Engineer: The site on DarP, a ribosomal maturation protein from Alteromonadaceae, is mostly helical and mixes acidic and basic side chains with small nonpolar patches. How does a minibinder cover those patches while satisfying the charges around them?
The target sequence is: MNTEPSHEPLLDENGDPIKSKTQLKQEAEDLKKIGGILVDLTPGQLNEIPLDDELIDAIALAQRINKKKDGFRRQLQLIGKLLRSRDMAEIESAINKLRAHHLKSNTHFHLLEELRDKIVDKGDSAIQELLNEHPQLDRQKLRQMQRQAVKQRETEKPPKAAREIFQYLKQNIEE
The starting binder is: QKLSAARRERIFAMYGDQLAALLAQFLEELEDGDDDDDEEAEEILQQLRNVMQDFRRFYYYYA

Co-folded model of the target and the binder:
């Protein structure tokens, strides 16, 4: 029987459009794509997405499966199914915020690492350059930490002072 | 946001599990590596690097 409907979509008992088989398949593929994005996140990044324990556990399992194996594809399909009952607007918003924030934070992190390394390697000249752009920093504190970092490196001790330089810069240089 | 100690430990365990799995996958690619698997092995190494860098950032912020 040919069931050509009118131009208006059919509605279910809740007043929502009845979805075609093609629409349901597209939605499943879209949710599976979002699941793939979630699986590619690091554990720290995943912690910033509003996911319940069931979803976190399912994603964590997928992260341990070789992507070439059938088990990965099955797990990704399961994640997509679990996402069907969640607030996808909230999850997608968090993913977008994470991507923007991660890029900015990662760039800032690498800047601080470069500044730390310059201070350890070049000493007073790097400290002076840094103070020209960030006069709020404490020259004598930087000098003290730099001397300790060089000493620790020369005596093959853990680089505790170099980490302290990084933490000081992080606390006092804004993104 | 501060993390509870239990949640922090769970996240550290997830980093360890993910890194171990990526290393195992990389070693599997090396065993099969007489084929055109260089691109796949490189993708695994890049993901390893990404996860390691993020773990280092997470450690500096939360450990």

Analyst: Mainly through two helices. Nothing here is measured: every structure and every effect on binding is a model's prediction. Each mutant is compared with the best design so far, the incumbent, and its edits carry forward only if it takes over.

Engineer: What comes of Y to S at position 15, Q to M at position 25, R to T at position 56 and Y to F at position 61?

Analyst: The mutant ranks far lower, with no reliable pose. In helix 1, binder Y15 covers target T42, P43 and G44, while Q25 meets target N66. In helix 2, R56 pairs with target E113 and Y61 rests on target K170. Losing the ring at 15 or the charge at 56 may be costly, but neither is isolated.

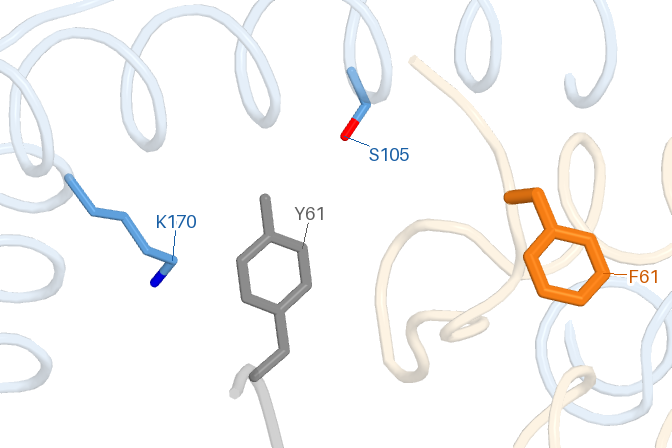
Y to F at position 61, overlaid on the incumbent's pose near target S105 and K170, with the old side chain gray, the new orange and the target blue. Throughout, dashed lines are the polar contacts of just the one model drawn; the text goes by what most predictions agree on, which may be fewer bonds.

Engineer: And M to A at position 14, Q to L at position 18 and E to S at position 40?

Analyst: This ranks much worse, and its placement is uncertain. Binder M14 ordinarily lies against target P43 and I56, Q18 against target Q63, and E40 forms a salt bridge with target K68. Nonpolar bulk and a charge go together, so the cause stays open.

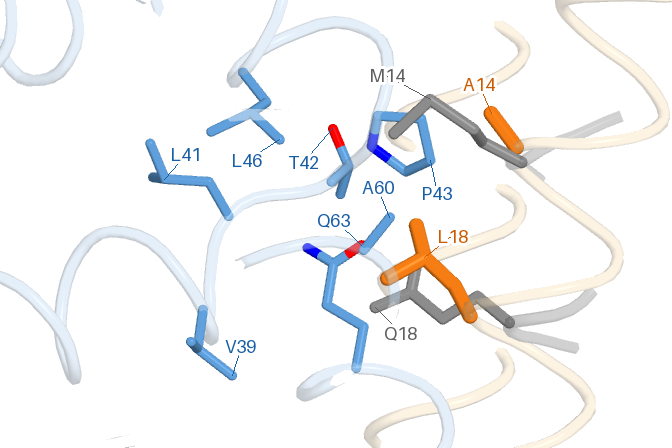
Q to L at position 18 and M to A at position 14, overlaid on the incumbent's pose near target P43, A60 and Q63.

Engineer: How about L to R at position 3, R to T at position 7 and D to W at position 37?

Analyst: Together they are predicted to diminish binding. Binder R3, in a loop, gains hydrogen bonds to target N47, but the shorter T7 loses the one R7 makes there. W37 finds no steady partner, and binder Q18 leaves target Q63. The new bonds apparently fail to compensate.

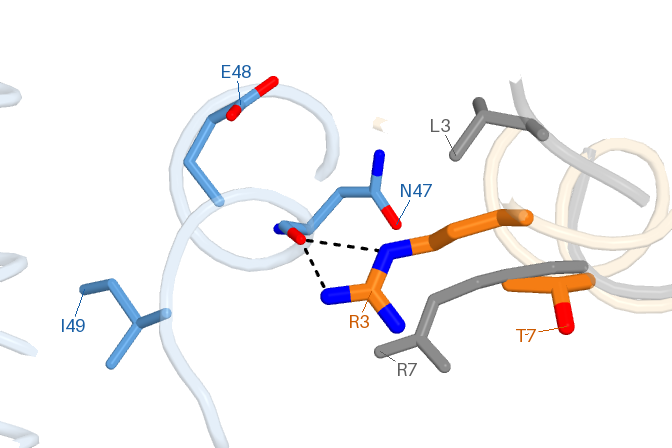
L to R at position 3 and R to T at position 7 near target N47, with the old binder overlaid on the new pose.

Engineer: What about M to F at position 14 with Q to I at position 47?

Analyst: The pair ranks far lower and yields no trustworthy pose. Binder Q47 only grazes target D40, whereas M14 is well engaged. A rigid ring may fit poorly where flexible methionine sits, though the isoleucine could also matter.

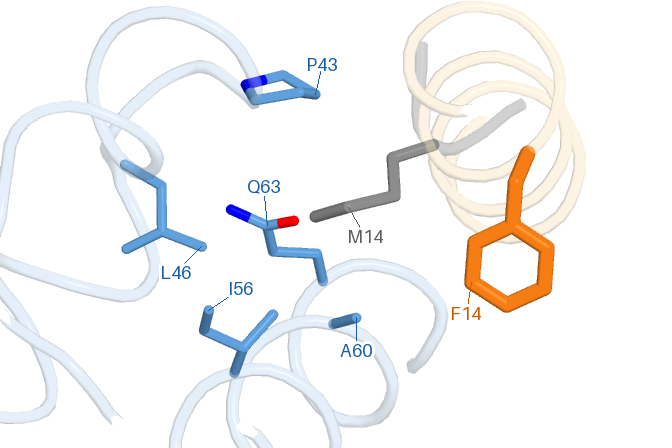
M to F at position 14, overlaid on the incumbent's pose near target P43, I56 and A60.

Engineer: Take R to L at position 10, I to E at position 11, A to R at position 21 and F to Y at position 58.

Analyst: They are predicted to diminish binding sharply, leaving the pose unresolved. Binder R10's salt bridges to target D53 and D57 need its charge. I11 covers target P43 and N47, A21 adjoins target R64, and F58 lies on target G44. An acid against proline, or arginine against arginine, could add to the damage.

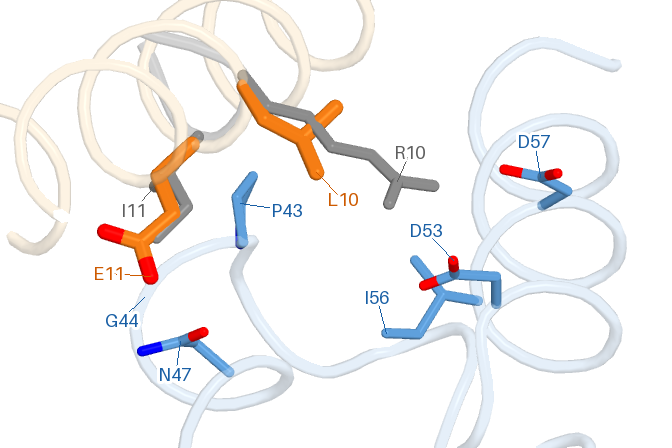
I to E at position 11 and R to L at position 10, overlaid on the incumbent's pose near target P43, D53 and D57.

Engineer: Where do R to L at position 7, A to Y at position 21, Q to Y at position 25 and E to Q at position 29 land?

Analyst: The mutant ranks lower. Both tyrosines hydrogen-bond to target N66, but binder L7 can only lean on target N47, neutral Q29 loses the salt bridge to target K68, and Q18 leaves target Q63. Those losses seem to outweigh the gains.

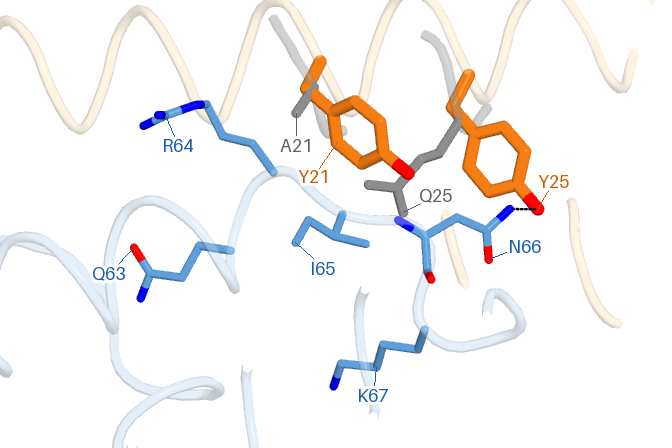
A to Y at position 21 and Q to Y at position 25, beside target R64 and N66.

Engineer: Consider M to Y at position 14, Y to A at position 15, E to Y at position 29 and Y to K at position 59.

Analyst: That ranks far worse, without a dependable pose. Binder Y59 scarcely reaches target R163, so I suspect the others: a ring crowds position 14, the cover over target T42 to G44 disappears, and target K68 loses an acidic partner.

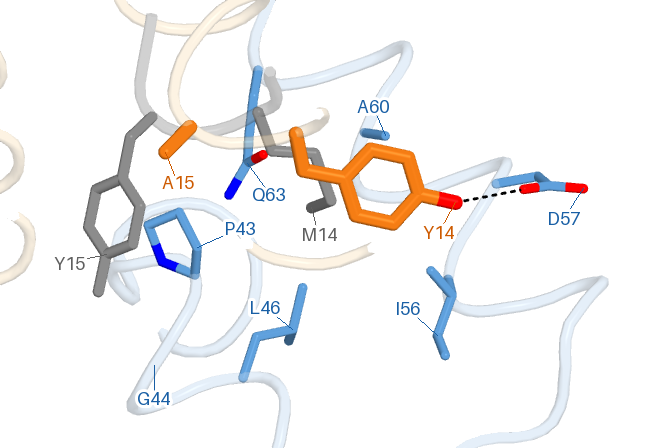
M to Y at position 14 and Y to A at position 15, near target P43, G44 and I56.

Engineer: What follows from E to K at position 29, D to F at position 54, F to K at position 58 and Y to F at position 60?

Analyst: The ranking holds about level, and the incumbent stays. The binder adopts a different pose: its F54 meets target A60 and R64, whereas D54 hydrogen-bonds to target T42. K58 leaves target G44, and K29 and F60 have no steady partners. This says little about tolerance in the original pose.

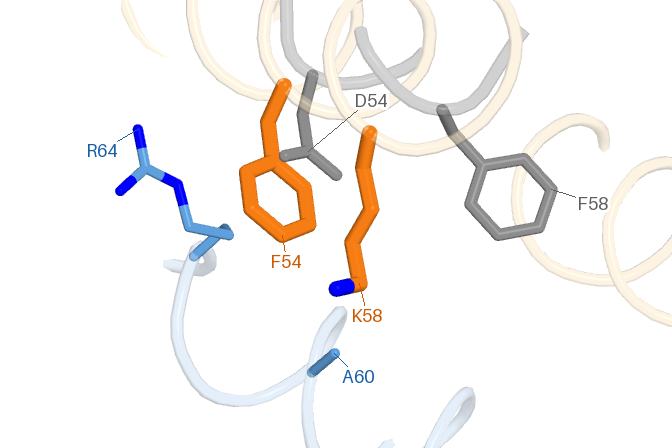
D to F at position 54 and F to K at position 58 near target A60 and R64, with the old binder overlaid on the new pose.

Engineer: And D to E at position 17 with N to Y at position 50?

Analyst: These are predicted to boost binding, and the mutant becomes the incumbent. Binder D17 hardly reaches target R64, but the longer E17 forms a salt bridge. Y50 turns an idle helix 2 position into one that covers target T42 and hydrogen-bonds to target Q45. Extra reach plausibly helps at both.

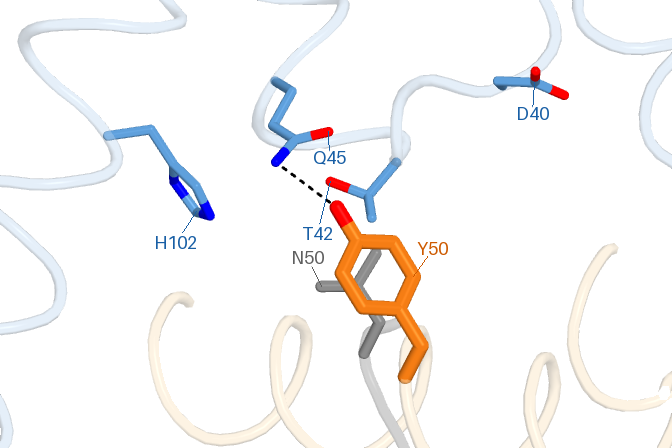
N to Y at position 50, beside target T42 and Q45.

Engineer: How do R to M at position 57 and Y to K at position 62 fare?

Analyst: They rank about the same and are not kept. Binder M57 extends the contact with target F109 to S105 and N106, and K62 pairs with target E48. Elsewhere, hydrogen bonds come and go, perhaps cancelling any gain.

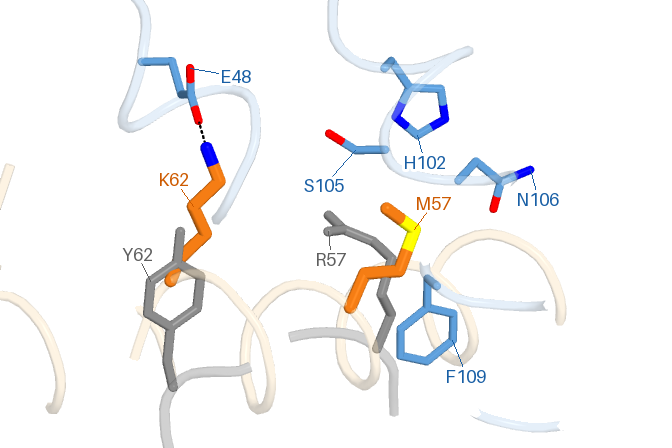
R to M at position 57 and Y to K at position 62, near target E48, N106 and F109.

Engineer: What of Q to W at position 18, E to D at position 40 and Q to K at position 47?

Analyst: This mutant ranks higher and takes over. Binder Q18 meets only target Q63, while W18 spreads over L41 and P43 too and hydrogen-bonds to the Q63 backbone, a suitable job for a broad ring with an NH. Binder K47 pairs with target D40. The binder's own shortened D40 loosens its hold on target K68, so the other two edits likely supply the gain.

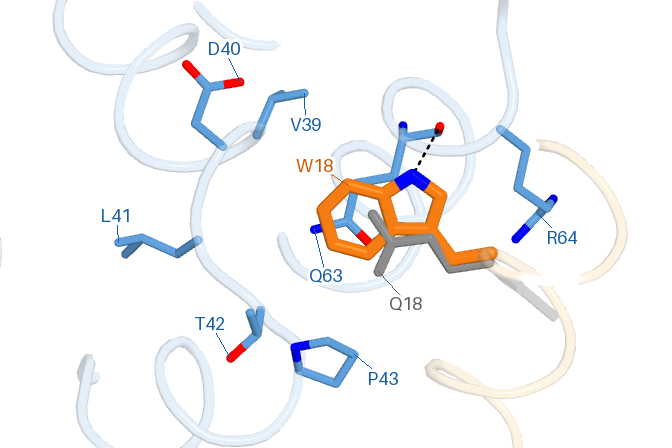
Q to W at position 18, beside target L41, P43 and Q63.

Engineer: Suppose E to R at position 17 joins D to F at position 54.

Analyst: The result ranks much lower, with no credible pose. Binder R17 puts a positive charge where E17 pairs with target R64, and F54 cannot hydrogen-bond to target T42. The earlier F54 mutant holds level only in another pose, so either edit could be responsible.

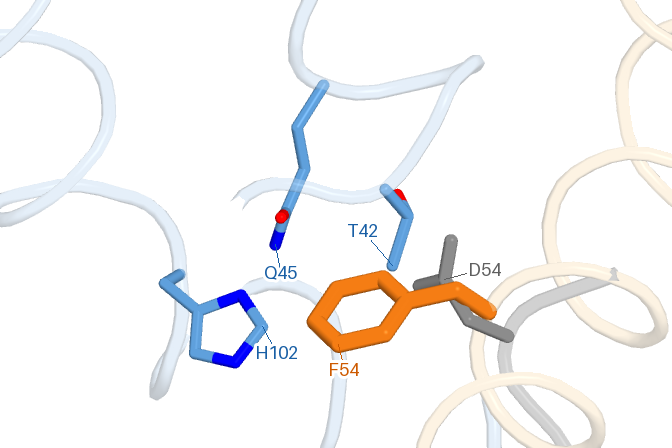
D to F at position 54, overlaid on the incumbent's pose near target T42 and Q45.

Engineer: What about A to R at position 13, Q to F at position 25, D to A at position 37 and D to E at position 38?

Analyst: The set ranks better and is carried forward. Binder F25 trades a backbone hydrogen bond to target R64 for packing along R64, I65 and N66, while binder R10 and W18 gain contacts. The other edited residues have no steady partners, so the ring is the likeliest contributor, though indirect effects remain possible.

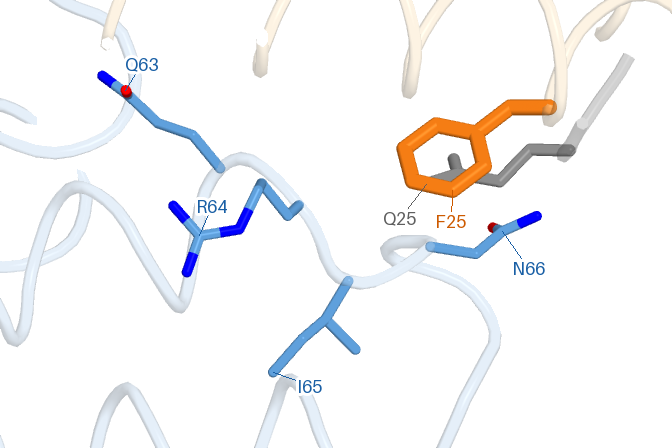
Q to F at position 25, beside target R64, I65 and N66.

Engineer: Take L to E at position 3, E to W at position 17, F to D at position 58 and A to P at position 63.

Analyst: Predicted binding is greatly diminished, and no pose is convincing. Binder positions 3 and 63 are peripheral loop residues. More suspect are W17, which cannot form the salt bridge to target R64, and D58, which replaces the ring over target G44 with a charge.

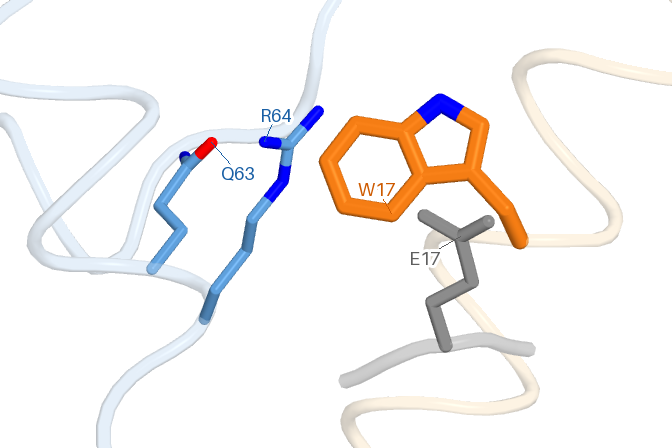
E to W at position 17, near target Q63 and R64.

Engineer: And K to Y at position 47 with R to I at position 56?

Analyst: They rank far worse. Binder Y47 meets target R74, giving up the lysine's hydrogen bond to the target D40 backbone, and I56 loses the salt bridge to target E113. Binder E28 and E29 also release target N66 and K68, suggesting wider disruption.

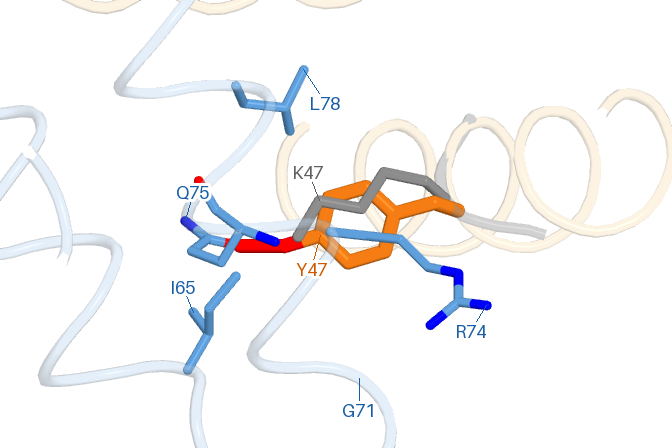
K to Y at position 47 near target R74, with the old binder overlaid on the new pose.

Engineer: What comes of M to A at position 14, W to R at position 18, Y to E at position 60 and Y to K at position 61?

Analyst: The ranking barely moves, and the incumbent remains. Binder A14 retains only target P43, and R18 keeps target Q63 and hydrogen-bonds to the V39 backbone. E60 loses target F109, F166 and Q167, and K61 loses target K170. The contacts don't explain so mild an outcome, but M14 is evidently dispensable here.

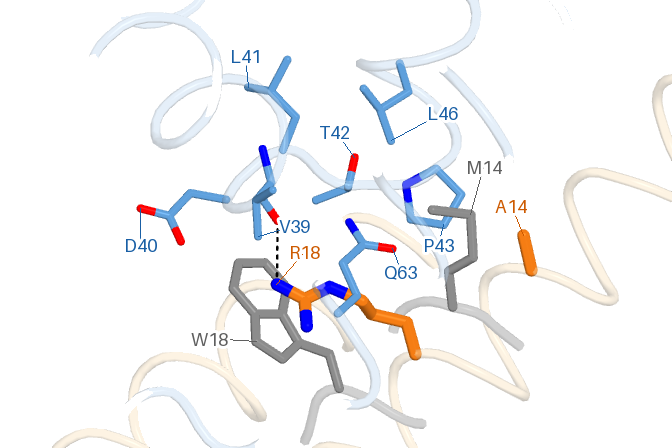
W to R at position 18 and M to A at position 14, near target V39, P43 and Q63.

Engineer: How about K to G at position 47 with Y to R at position 62?

Analyst: This ranks far lower and cannot be placed reliably. Binder Y62 has no steady partner to lose. Glycine removes the side chain that reaches target D40 and may destabilize helix 2, though the arginine could contribute.

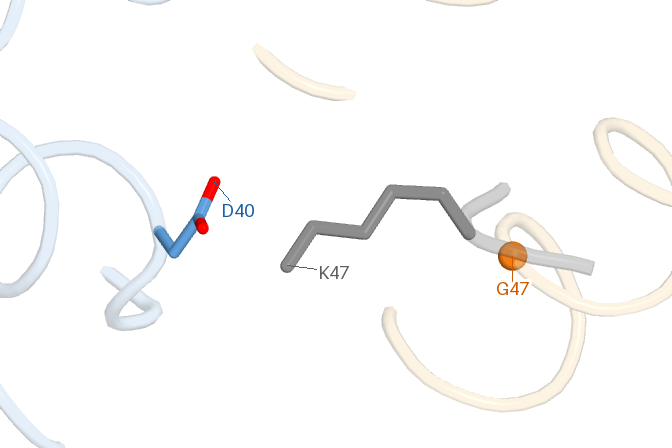
K to G at position 47, overlaid on the incumbent's pose near target D40.

Engineer: Which design is best overall, and what does this target want?

Analyst: The incumbent combining the three retained sets of edits ranks far higher than the start, with a confidently predicted interface.
Its sequence is: QKLSAARRERIFRMYGEWLAALLAFFLEELEDGDDDAEEDAEEILQKLRYVMQDFRRFYYYYA

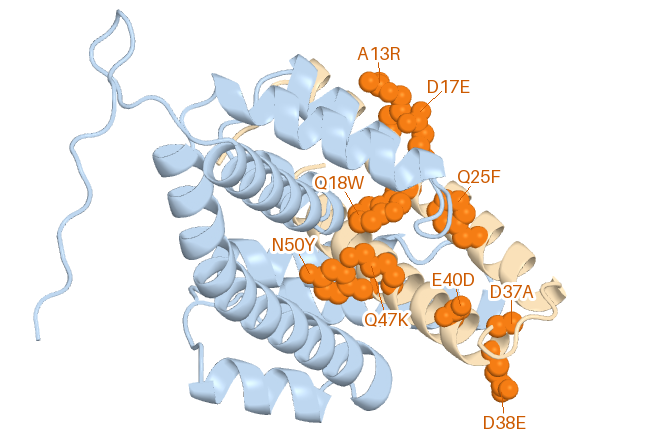
The whole final complex, target pale blue and binder pale orange, with side chains that differ from the start as orange spheres.

Analyst: The predictions favor nonpolar and aromatic cover around target L41 to G44, supplied by binder I11, M14, Y15, W18, Y50 and F58, with F25 along target R64 to N66. Around this they favor matched charges: binder R10 for target D53 and D57, E17 for R64, E29 for K68, K47 near D40 and R56 for E113. Binder R7 and D54 supply hydrogen bonds to target N47 and T42, while the rings at binder positions 60 and 61 appear less essential. Since edits come in groups, individual credit is tentative, but the predictions argue against rings at binder position 14, small residues at 15, and removing the charge partners at 10, 17, 47 and 56.